# Side-chain changes in a minibinder against phosphopantetheine adenylyltransferase

The target was phosphopantetheine adenylyltransferase from Lactobacillaceae.

Target sequence: MDKIAVFPGSFDPLTNGHLDIIKRAIDIFDKLIVTVAINTNKNALFSLEERVQIIQDVINYEKLSNVQVMSTDQLTVDFMKTHHANYIVRGIRNENDYLYERDIANINSALADNKIESVFLLAKSQNEKLSSSMLKEIIRFKGDISQFVPKVVLDRIDNK

Starting binder sequence: MSFAEYILDKASKLVKFYKDQGLEAKFAQIEYDEEEGKPYIIIRLKVNGKIKYLRFYVDEVNL

Predicted structure:
């Protein structure tokens, strides 16, 4: 039986922290679905379609296999049933992430009749402070984000 | 009260609030908004056969 995992998030934009998690997850699972949620955030840096295309371009540039990107308006658990995925992958950057994600995973597992396994990958030390919201703040002050995002993402941000 | 109990209490109050208005409602999922660093509750409503999802940050539920 194939081990199919989802990696849900807003990815606005995809960061080097997200890419690191993707690269590590595709070595663990038979297939990874990077799942971009349809979000109503009016302050989004990129549209849903742009976020999906950016992630696809990163996947292509990095020559990653066994990974796809999809958008969805479904609940994560329903999307997982539709795609026969039994694993959720999340990155843990700090103690706060851990405490929230642990309890959330237990609640969601119970709501899904304990048919879902949450897998947590610890962020590497260089990515512990990295978030899309931090990047948006640096961009707002016209700072240099080149060390925090893949080149494909950087090119898209520079061309906005 | 543990964080899990706190979430479940808030979720049950939200479900009751919509059920008291005559709507079909249930606690569907909890998610972590890593950008905001806080969790939100997802309530599923069914209105005239159509499903709608409402999202509430846990710390903003005042029922």
């Amino acid at each position: 039986m194939d081990k199919i995992a989802v990696f849900p998030g807003s990815f606005d934009p995809l960061t080097n922290g997200h890419l690191d998690i993707i690269k590590r997850a595709i070595d663990i699972f038979d297939k990874l679905i990077v799942t971009v949620a349809i979000n109503t955030n009016k302050n989004a840096l990129f549209s849903l379609e742009e976020r999906v295309q950016i992630i696809q371009d990163v996947i292509n540039y990095e020559k990653l296999s066994n990974v796809q990107v999809m958008s969805t308006d479904q609940l994560t658990v329903d999307f997982m049933k539709t795609h026969h995925a039994n694993y959720i992958v999340r990155g843990i950057r700090n103690e706060n992430d851990y405490l929230y994600e642990r309890d959330i995973a237990n609640i969601n597992s119970a709501l899904a009749d304990n048919k879902i396994e949450s897998v947590f990958l610890l962020a590497k030390s260089q990515n512990e402070k990295l978030s899309s919201s931090m990047l948006k703040e640096i961009i707002r002050f016209k700072g240099d984000i080149s060390q925090f995002v893949p080149k494909v993402v950087l090119d898209r941000i520079d061309n906005k | 009260m543990s964080f899990a109990e706190y979430i479940l209490d808030k979720a049950s109050k939200l479900v009751k609030f919509y059920k008291d208005q005559g709507l079909e409602a249930k606690f569907a999922q909890i998610e972590y908004d890593e950008e905001e660093g806080k969790p939100y509750i997802i309530i599923r409503l069914k209105v005239n056969g159509k499903i709608k999802y409402l999202r509430f940050y846990v710390d903003e539920v005042n029922l």

All structures and binding outcomes described here were computed, and none was confirmed by experiment.

## Step 1. Positions 29 and 30

The binder's first strand received Q to T at position 29 and I to F at position 30. Q29 had touched target L75 and hydrogen-bonded to the backbone of T76 and V77, while I30 lay against target I104 and I107. The variant was predicted to bind worse than the starting design, which remained the running best. T29 bonded to target N108 instead. F30 kept its contacts, but binder I7 and F27 left target I107, perhaps displaced by the ring.

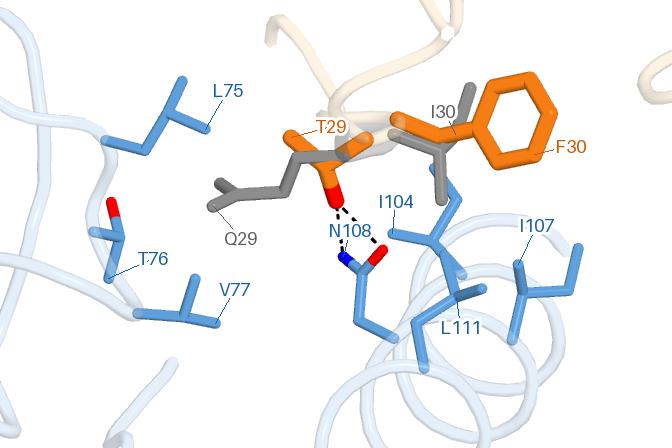
Q to T at position 29 and I to F at position 30 near target T76, I107 and N108, with old side chains gray, new ones orange and target residues blue. Throughout, dashed lines are the polar contacts of just the one model drawn; the text follows the consensus of the predictions, so the two can differ.

## Step 2. Positions 34 and 39

A binder loop took E to S at position 34 and P to R at position 39. E34 had hydrogen-bonded to target H18 and R93, and P39 had rested on target Y100. Predicted binding was worse. S34 held only R93, and although R39 added a salt bridge to target D103, binder F3 lost target Y100. The long, flexible arginine may have disturbed nearby packing.

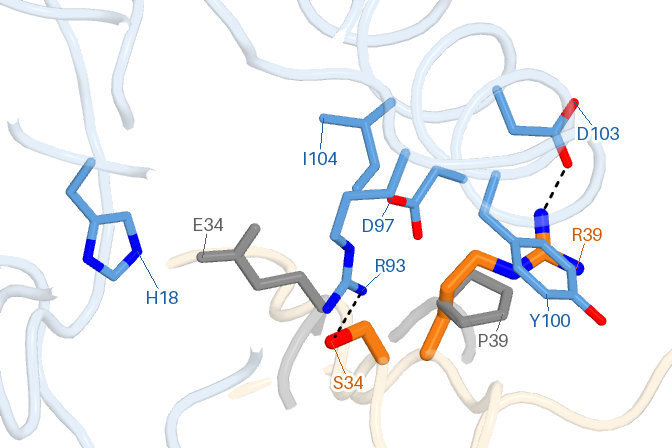
E to S at position 34 and P to R at position 39 near target H18, R93, Y100 and D103.

## Step 3. Positions 31 and 39

E to N at position 31 accompanied P to G at position 39, replacing a hydrogen-bond partner of target T76 and the proline on target Y100. This design was predicted to bind worse. Both new residues only grazed the target, and the binder shifted. Asparagine was probably too short to reach T76, and glycine offered no side chain for packing.

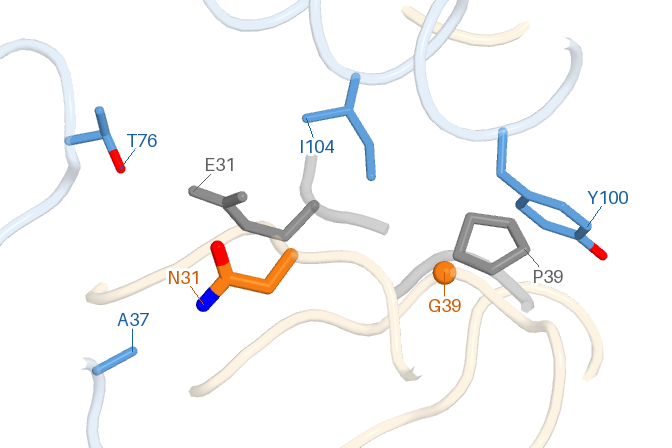
E to N at position 31 and P to G at position 39 beside target T76 and Y100.

## Step 4. Positions 3 and 30

The changes were F to L at position 3, in the binder's helix, and I to V at position 30. The old residues had touched target Y100 and D103, and I104 and I107, respectively. Predicted to bind better, the variant became the running best. Both smaller residues kept those contacts, binder A4 reached target D103, and binder E35 gained a hydrogen bond to target S133. Less bulk may have allowed closer seating, though neither change was tested alone.

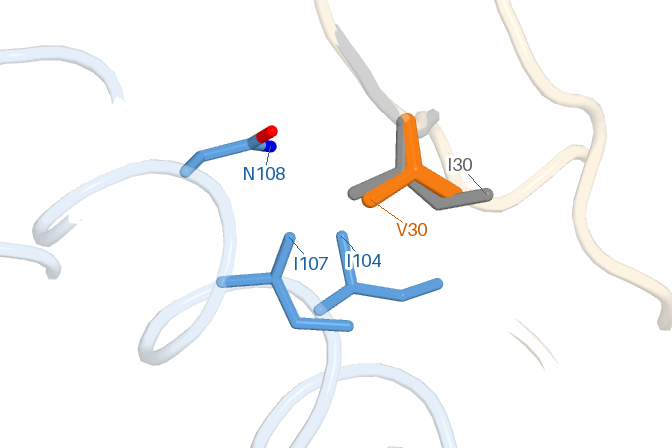
I to V at position 30 with target I104, I107 and N108.

## Step 5. Positions 29 and 30

Next came Q to I at position 29 and V to T at position 30. Q29 had bonded to the backbone of target T76, and V30 had met target I104 and I107. The pair was predicted to bind far worse. I29 touched target L75, V77 and N108 but could not supply the hydrogen bond. T30 brought a hydroxyl to the two isoleucines, plausibly a costly place to bury one.

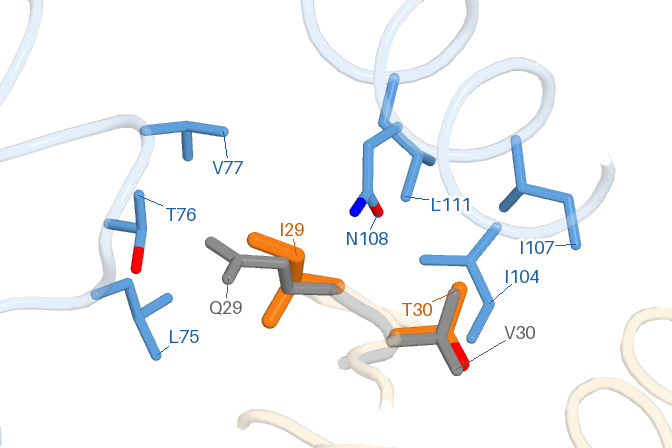
Q to I at position 29 and V to T at position 30 near target L75, T76, I104 and I107.

## Step 6. Positions 4 and 28

A to L at position 4 was paired with A to G at position 28. Binder A4 had touched target D103, whereas A28 only brushed target L75 and L111. The prediction was for worse binding. L4 exchanged D103 for target I107, and binder E35 lost a hydrogen bond to target S133. Leucine may have crowded the helix, or glycine loosened the strand.

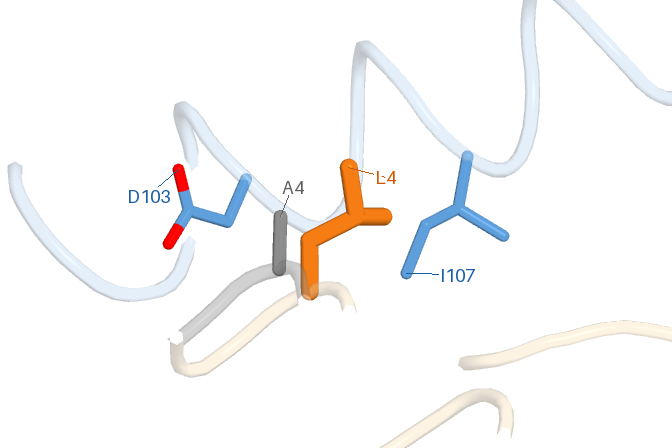
A to L at position 4 beside target D103 and I107.

## Step 7. Positions 7 and 42

This step made I to R at position 7 and I to L at position 42. The helix's I7 had contacted target I107, and the second strand's I42 target L75. The result was predicted to bind far worse. It could not be placed reliably on the target, so its contacts were unknown. A charge facing the nonpolar surface around I107 was a plausible cause.

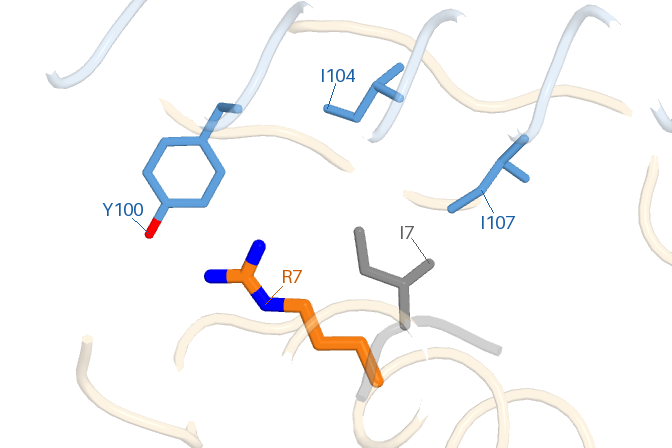
I to R at position 7, overlaid on the earlier pose, near target Y100, I104 and I107.

## Step 8. Positions 29 and 30

Q to L at position 29 and V to W at position 30 replaced the residues facing target L75 and T76, and I104 and I107. Binding was predicted to be far worse, and no dependable arrangement of the complex emerged. Tryptophan was probably too large for the valine's site, while leucine lacked glutamine's hydrogen-bonding amide.

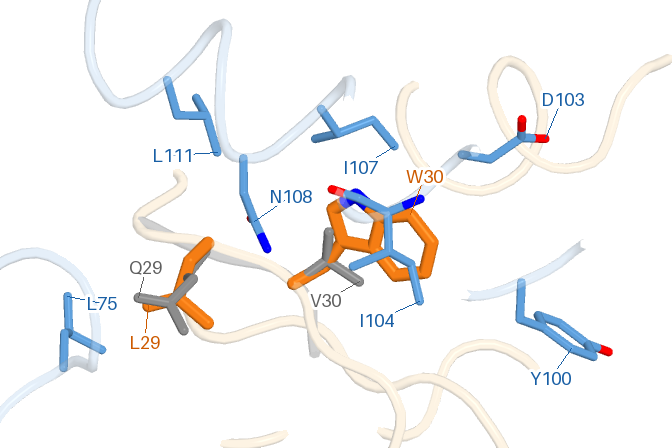
Q to L at position 29 and V to W at position 30, overlaid on the earlier pose, near target L75, I104 and I107.

## Step 9. Positions 4 and 53

A to L at position 4 was combined with Y to D at position 53, on the third strand. A4 had adjoined target D103, and Y53 had leaned on target L75. This variant was predicted to bind far worse. L4 added target I107, D53 stayed against L75, and binder R44 gained a salt bridge to target D78. A carboxylate beside leucine may have cost more than these contacts returned.

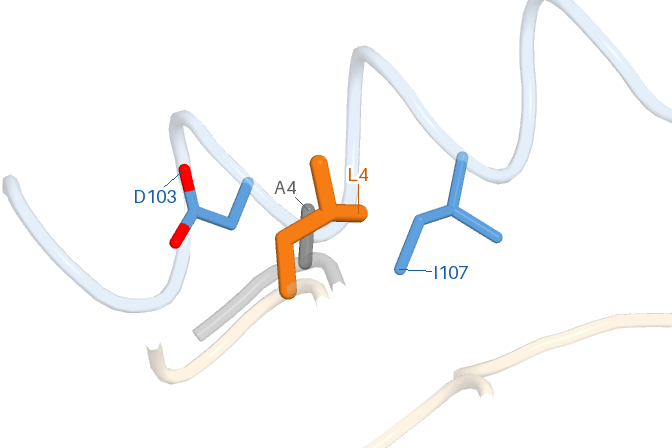
A to L at position 4 with target D103 and I107.

## Step 10. Positions 39 and 53

The binder took P to F at position 39 and Y to N at position 53, where it had touched target Y100 and L75. It was predicted to bind worse. Both contacts survived and F39 added target I104, but binder E31 lost its hydrogen bond to target T76, and binder Y32 those to target R90 and N96. Proline may have been holding that stretch of strand in position.

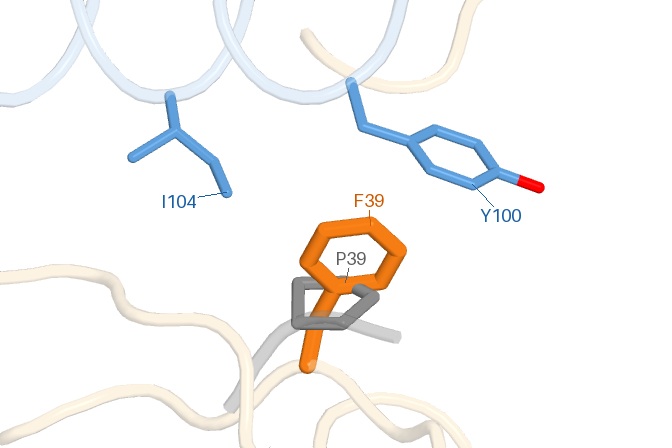
P to F at position 39 near target Y100 and I104.

## Step 11. Positions 27 and 35

F to L at position 27 came with E to D at position 35. On the first strand, F27 had covered target I107 and L111, while the loop's E35 bonded to target S132 and S133. The design was predicted to bind better, and both changes were carried forward. L27 retained L111, D35 stayed against both serines, binder A4 reached target I107, and binder Q29 gained a bond to target T76. Shorter side chains perhaps eased the fit, but their separate contributions were unresolved.

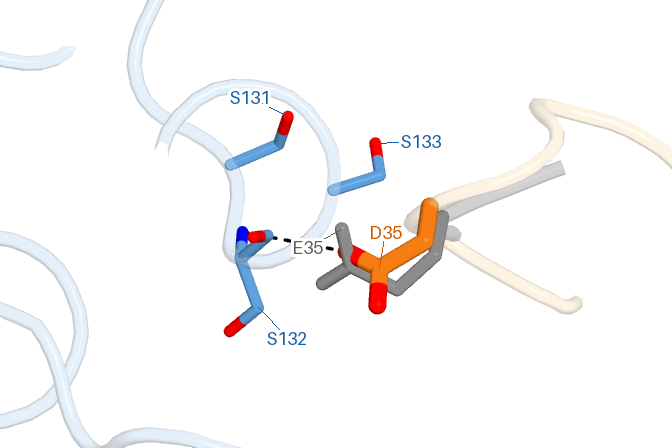
E to D at position 35 beside target S131, S132 and S133.

## Step 12. Positions 30 and 55

V to L at position 30 was tried with R to Y at position 55. V30 had touched target I104 and bonded through its backbone to N108; the third strand's R55 had no lasting contact. Far worse binding was predicted. L30 touched target I104 and I107 but lost the backbone bond, and Y55 hardly reached the target. Leucine, which branches farther out than valine, may have pushed the strand away.

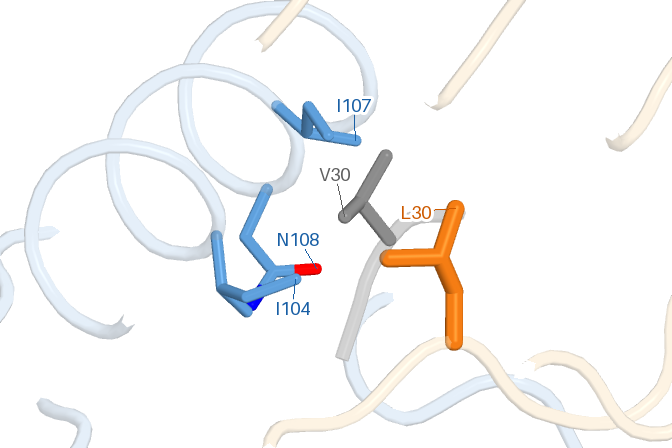
V to L at position 30 with target I104, I107 and N108.

## Step 13. Positions 31 and 53

E to L at position 31 and Y to G at position 53 replaced partners of target T76 and L75. The variant was predicted to bind far worse. Neither new residue made much contact, and the binder moved, its A28 pairing with the backbone of target L75 as its A4 left target D103. Losing a polar anchor and an aromatic surface together probably allowed the slide.

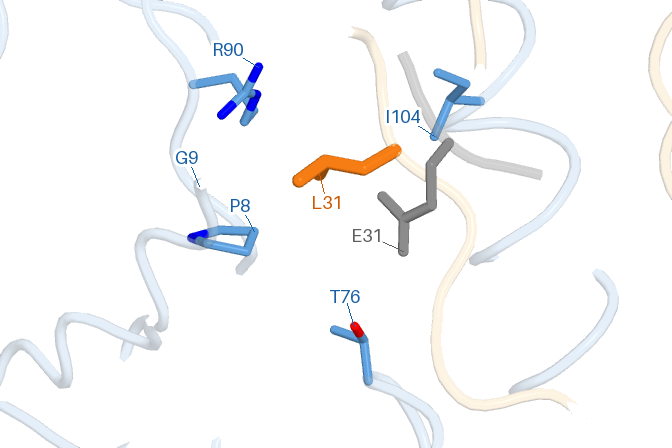
E to L at position 31 near target P8, T76 and I104.

## Step 14. Positions 29 and 32

Here the changes were Q to N at position 29 and Y to W at position 32. Q29 had bonded to target T76 and V77. Y32 had nestled among target D97, Y100, E101 and I104, bonding to R90, N96 and D97. Predicted binding worsened. W32 kept all but N96, whereas N29 turned to target N108, suggesting that the shorter amide could not reach glutamine's partners.

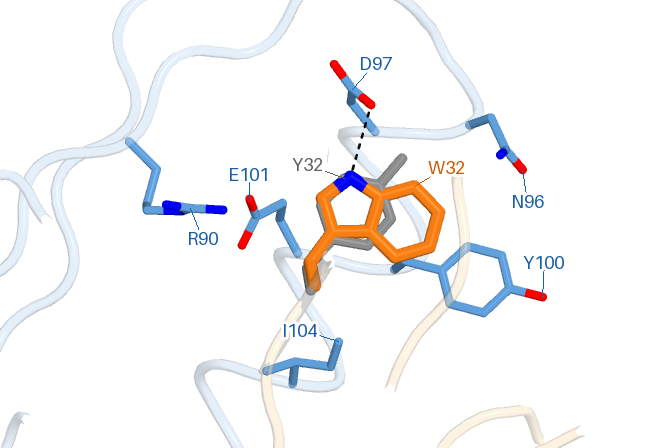
Y to W at position 32 among target N96, D97, Y100 and I104.

## Step 15. Positions 4 and 28

A to L at position 4 was joined by A to P at position 28. A4 had touched target D103 and I107, its backbone bonding to D103, while A28 made only glancing contact. This combination was predicted to bind far worse. L4 kept only I107, and P28 met target L75. Proline likely distorted the strand, adding to any cost of the larger helix residue.

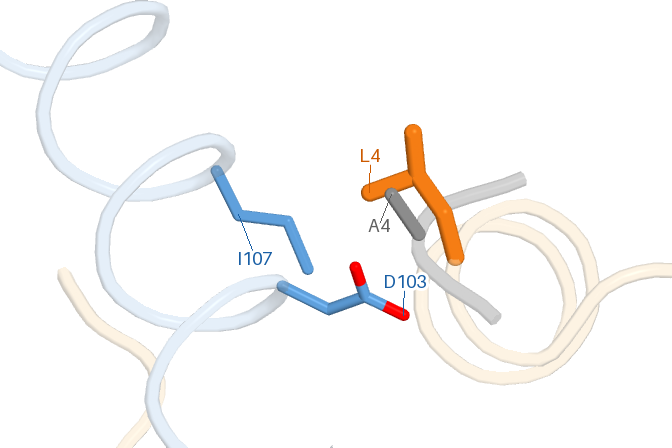
A to L at position 4 next to target D103 and I107.

## Step 16. Positions 30 and 53

V to M at position 30 and Y to F at position 53 altered residues that had engaged target I104 and N108, and L75, respectively. The prediction was far worse binding. In a shifted complex, M30 touched only target I107, and F53 moved to target I38 and D73. Methionine's length may have been hard to accommodate, although the missing tyrosine hydroxyl could also have mattered.

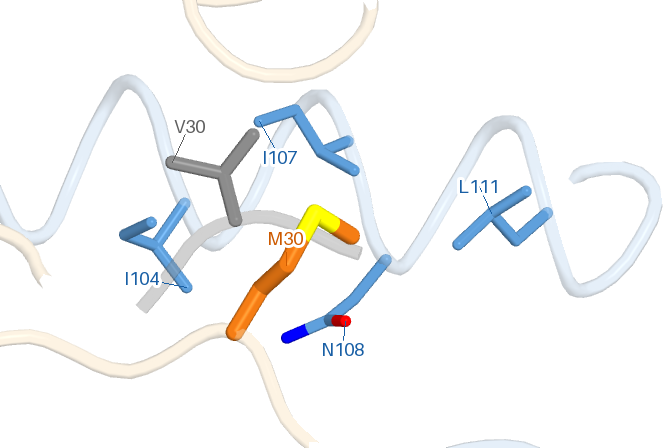
V to M at position 30 near target I104, I107 and N108.

## Step 17. Positions 34 and 36

The loop received E to S at position 34 and E to Q at position 36. E34 had bonded to target H18 and R93, while E36 had no stable partner. This variant was predicted to bind better and became the running best. The binder shifted, with S34 bonding to target R93 and D97, and Q36 touching target S10 and bonding to S132 and K136. Binder D35 took over target H18 and paired backbones with S132, although binder E31 lost target T76. Reduced negative charge may have let the loop settle. Since S34 had also appeared in step 2, its value may have depended on its companion change.

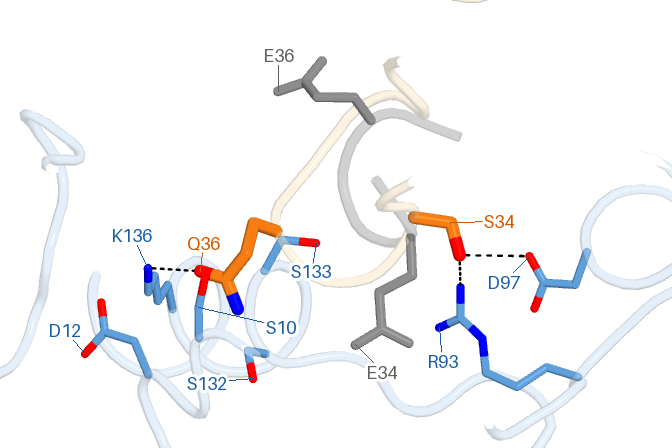
E to S at position 34 and E to Q at position 36, with the old binder overlaid on the new pose, near target R93, D97, S132 and K136.

## Step 18. Positions 29 and 37

Q to M at position 29 accompanied G to Y at position 37. Q29 had bonded to the backbone of target T76, and the backbone of G37 to target S133. The design was predicted to bind worse. M29 packed without that bond, and Y37 engaged target R93, N94 and N96. As the binder shifted, its S34 lost side-chain bonds and its D35 left target H18, suggesting that the ring had displaced the loop.

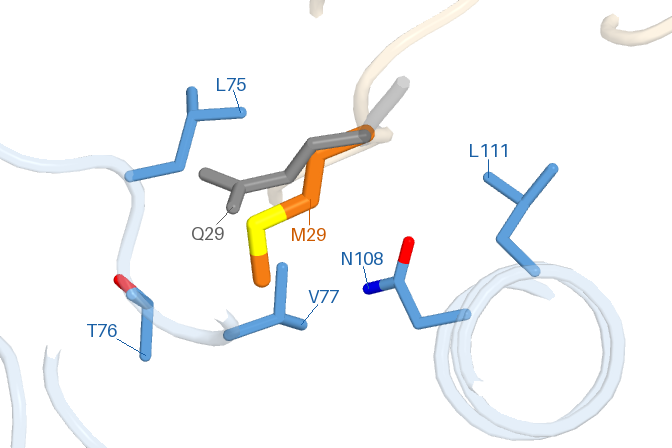
Q to M at position 29 beside target T76, V77 and N108.

## Step 19. Positions 29 and 31

Q to S at position 29 was made with E to I at position 31. Q29 had engaged target L75 and T76, while E31 now only skimmed target I104. Worse binding was predicted, and the running best stood. S29 scarcely touched the target and I31 found no steady partner, so the loss of glutamine's reach seemed the likelier cause.

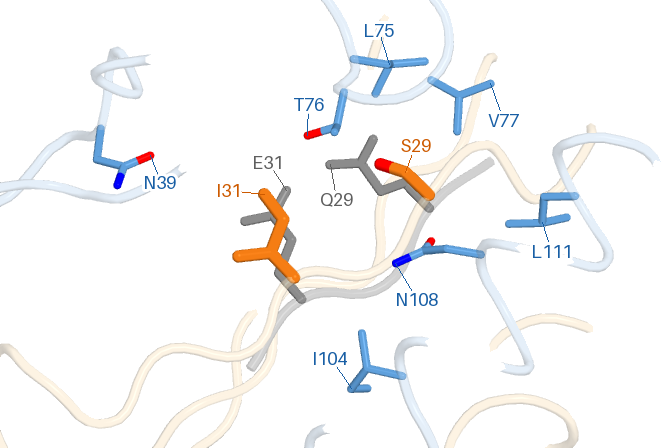
Q to S at position 29 and E to I at position 31 near target L75, T76 and I104.

## What the predictions favored

The best design overall arose in step 17 and retained the changes from steps 4 and 11. It was predicted to bind far better than the start, with a confidently modelled interface.

Final binder sequence: MSLAEYILDKASKLVKFYKDQGLEAKLAQVEYDSDQGKPYIIIRLKVNGKIKYLRFYVDEVNL

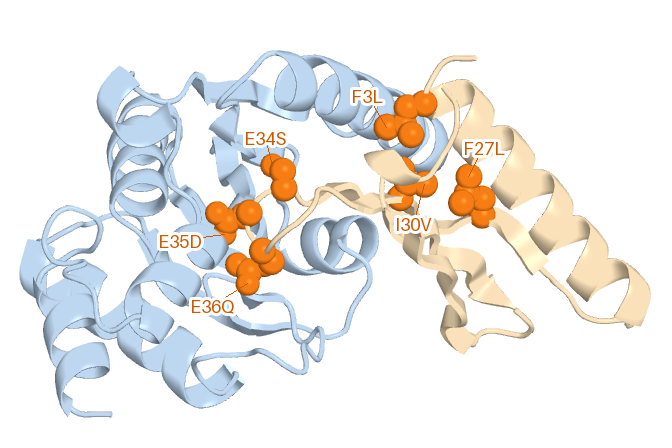
The whole final complex, with the target pale blue, the binder pale orange and side chains differing from the start as orange spheres.

Because changes always came in pairs, preferences at single positions remained inferences. Against the target helix bearing Y100, I104, I107 and L111, the predictions favored modest nonpolar binder residues: L3, A4, I7, L27 and V30. Binder Y32 supplied aromatic packing and a hydrogen bond to target D97, while binder Q29 offered an amide long enough to reach the backbone of target T76. In the loop, they favored polar S34, D35 and Q36 followed by G37, together bonding to target H18, R93, D97, S132, S133 and K136.

The predictions disfavored designs that replaced binder Q29, E31, P39 or Y53, put leucine at position 4, or placed glycine or proline at position 28. They also argued against charges facing target I107 or L75, and against anything polar, long or bulky at binder position 30, where a small, β-branched, nonpolar side chain appeared to fit best.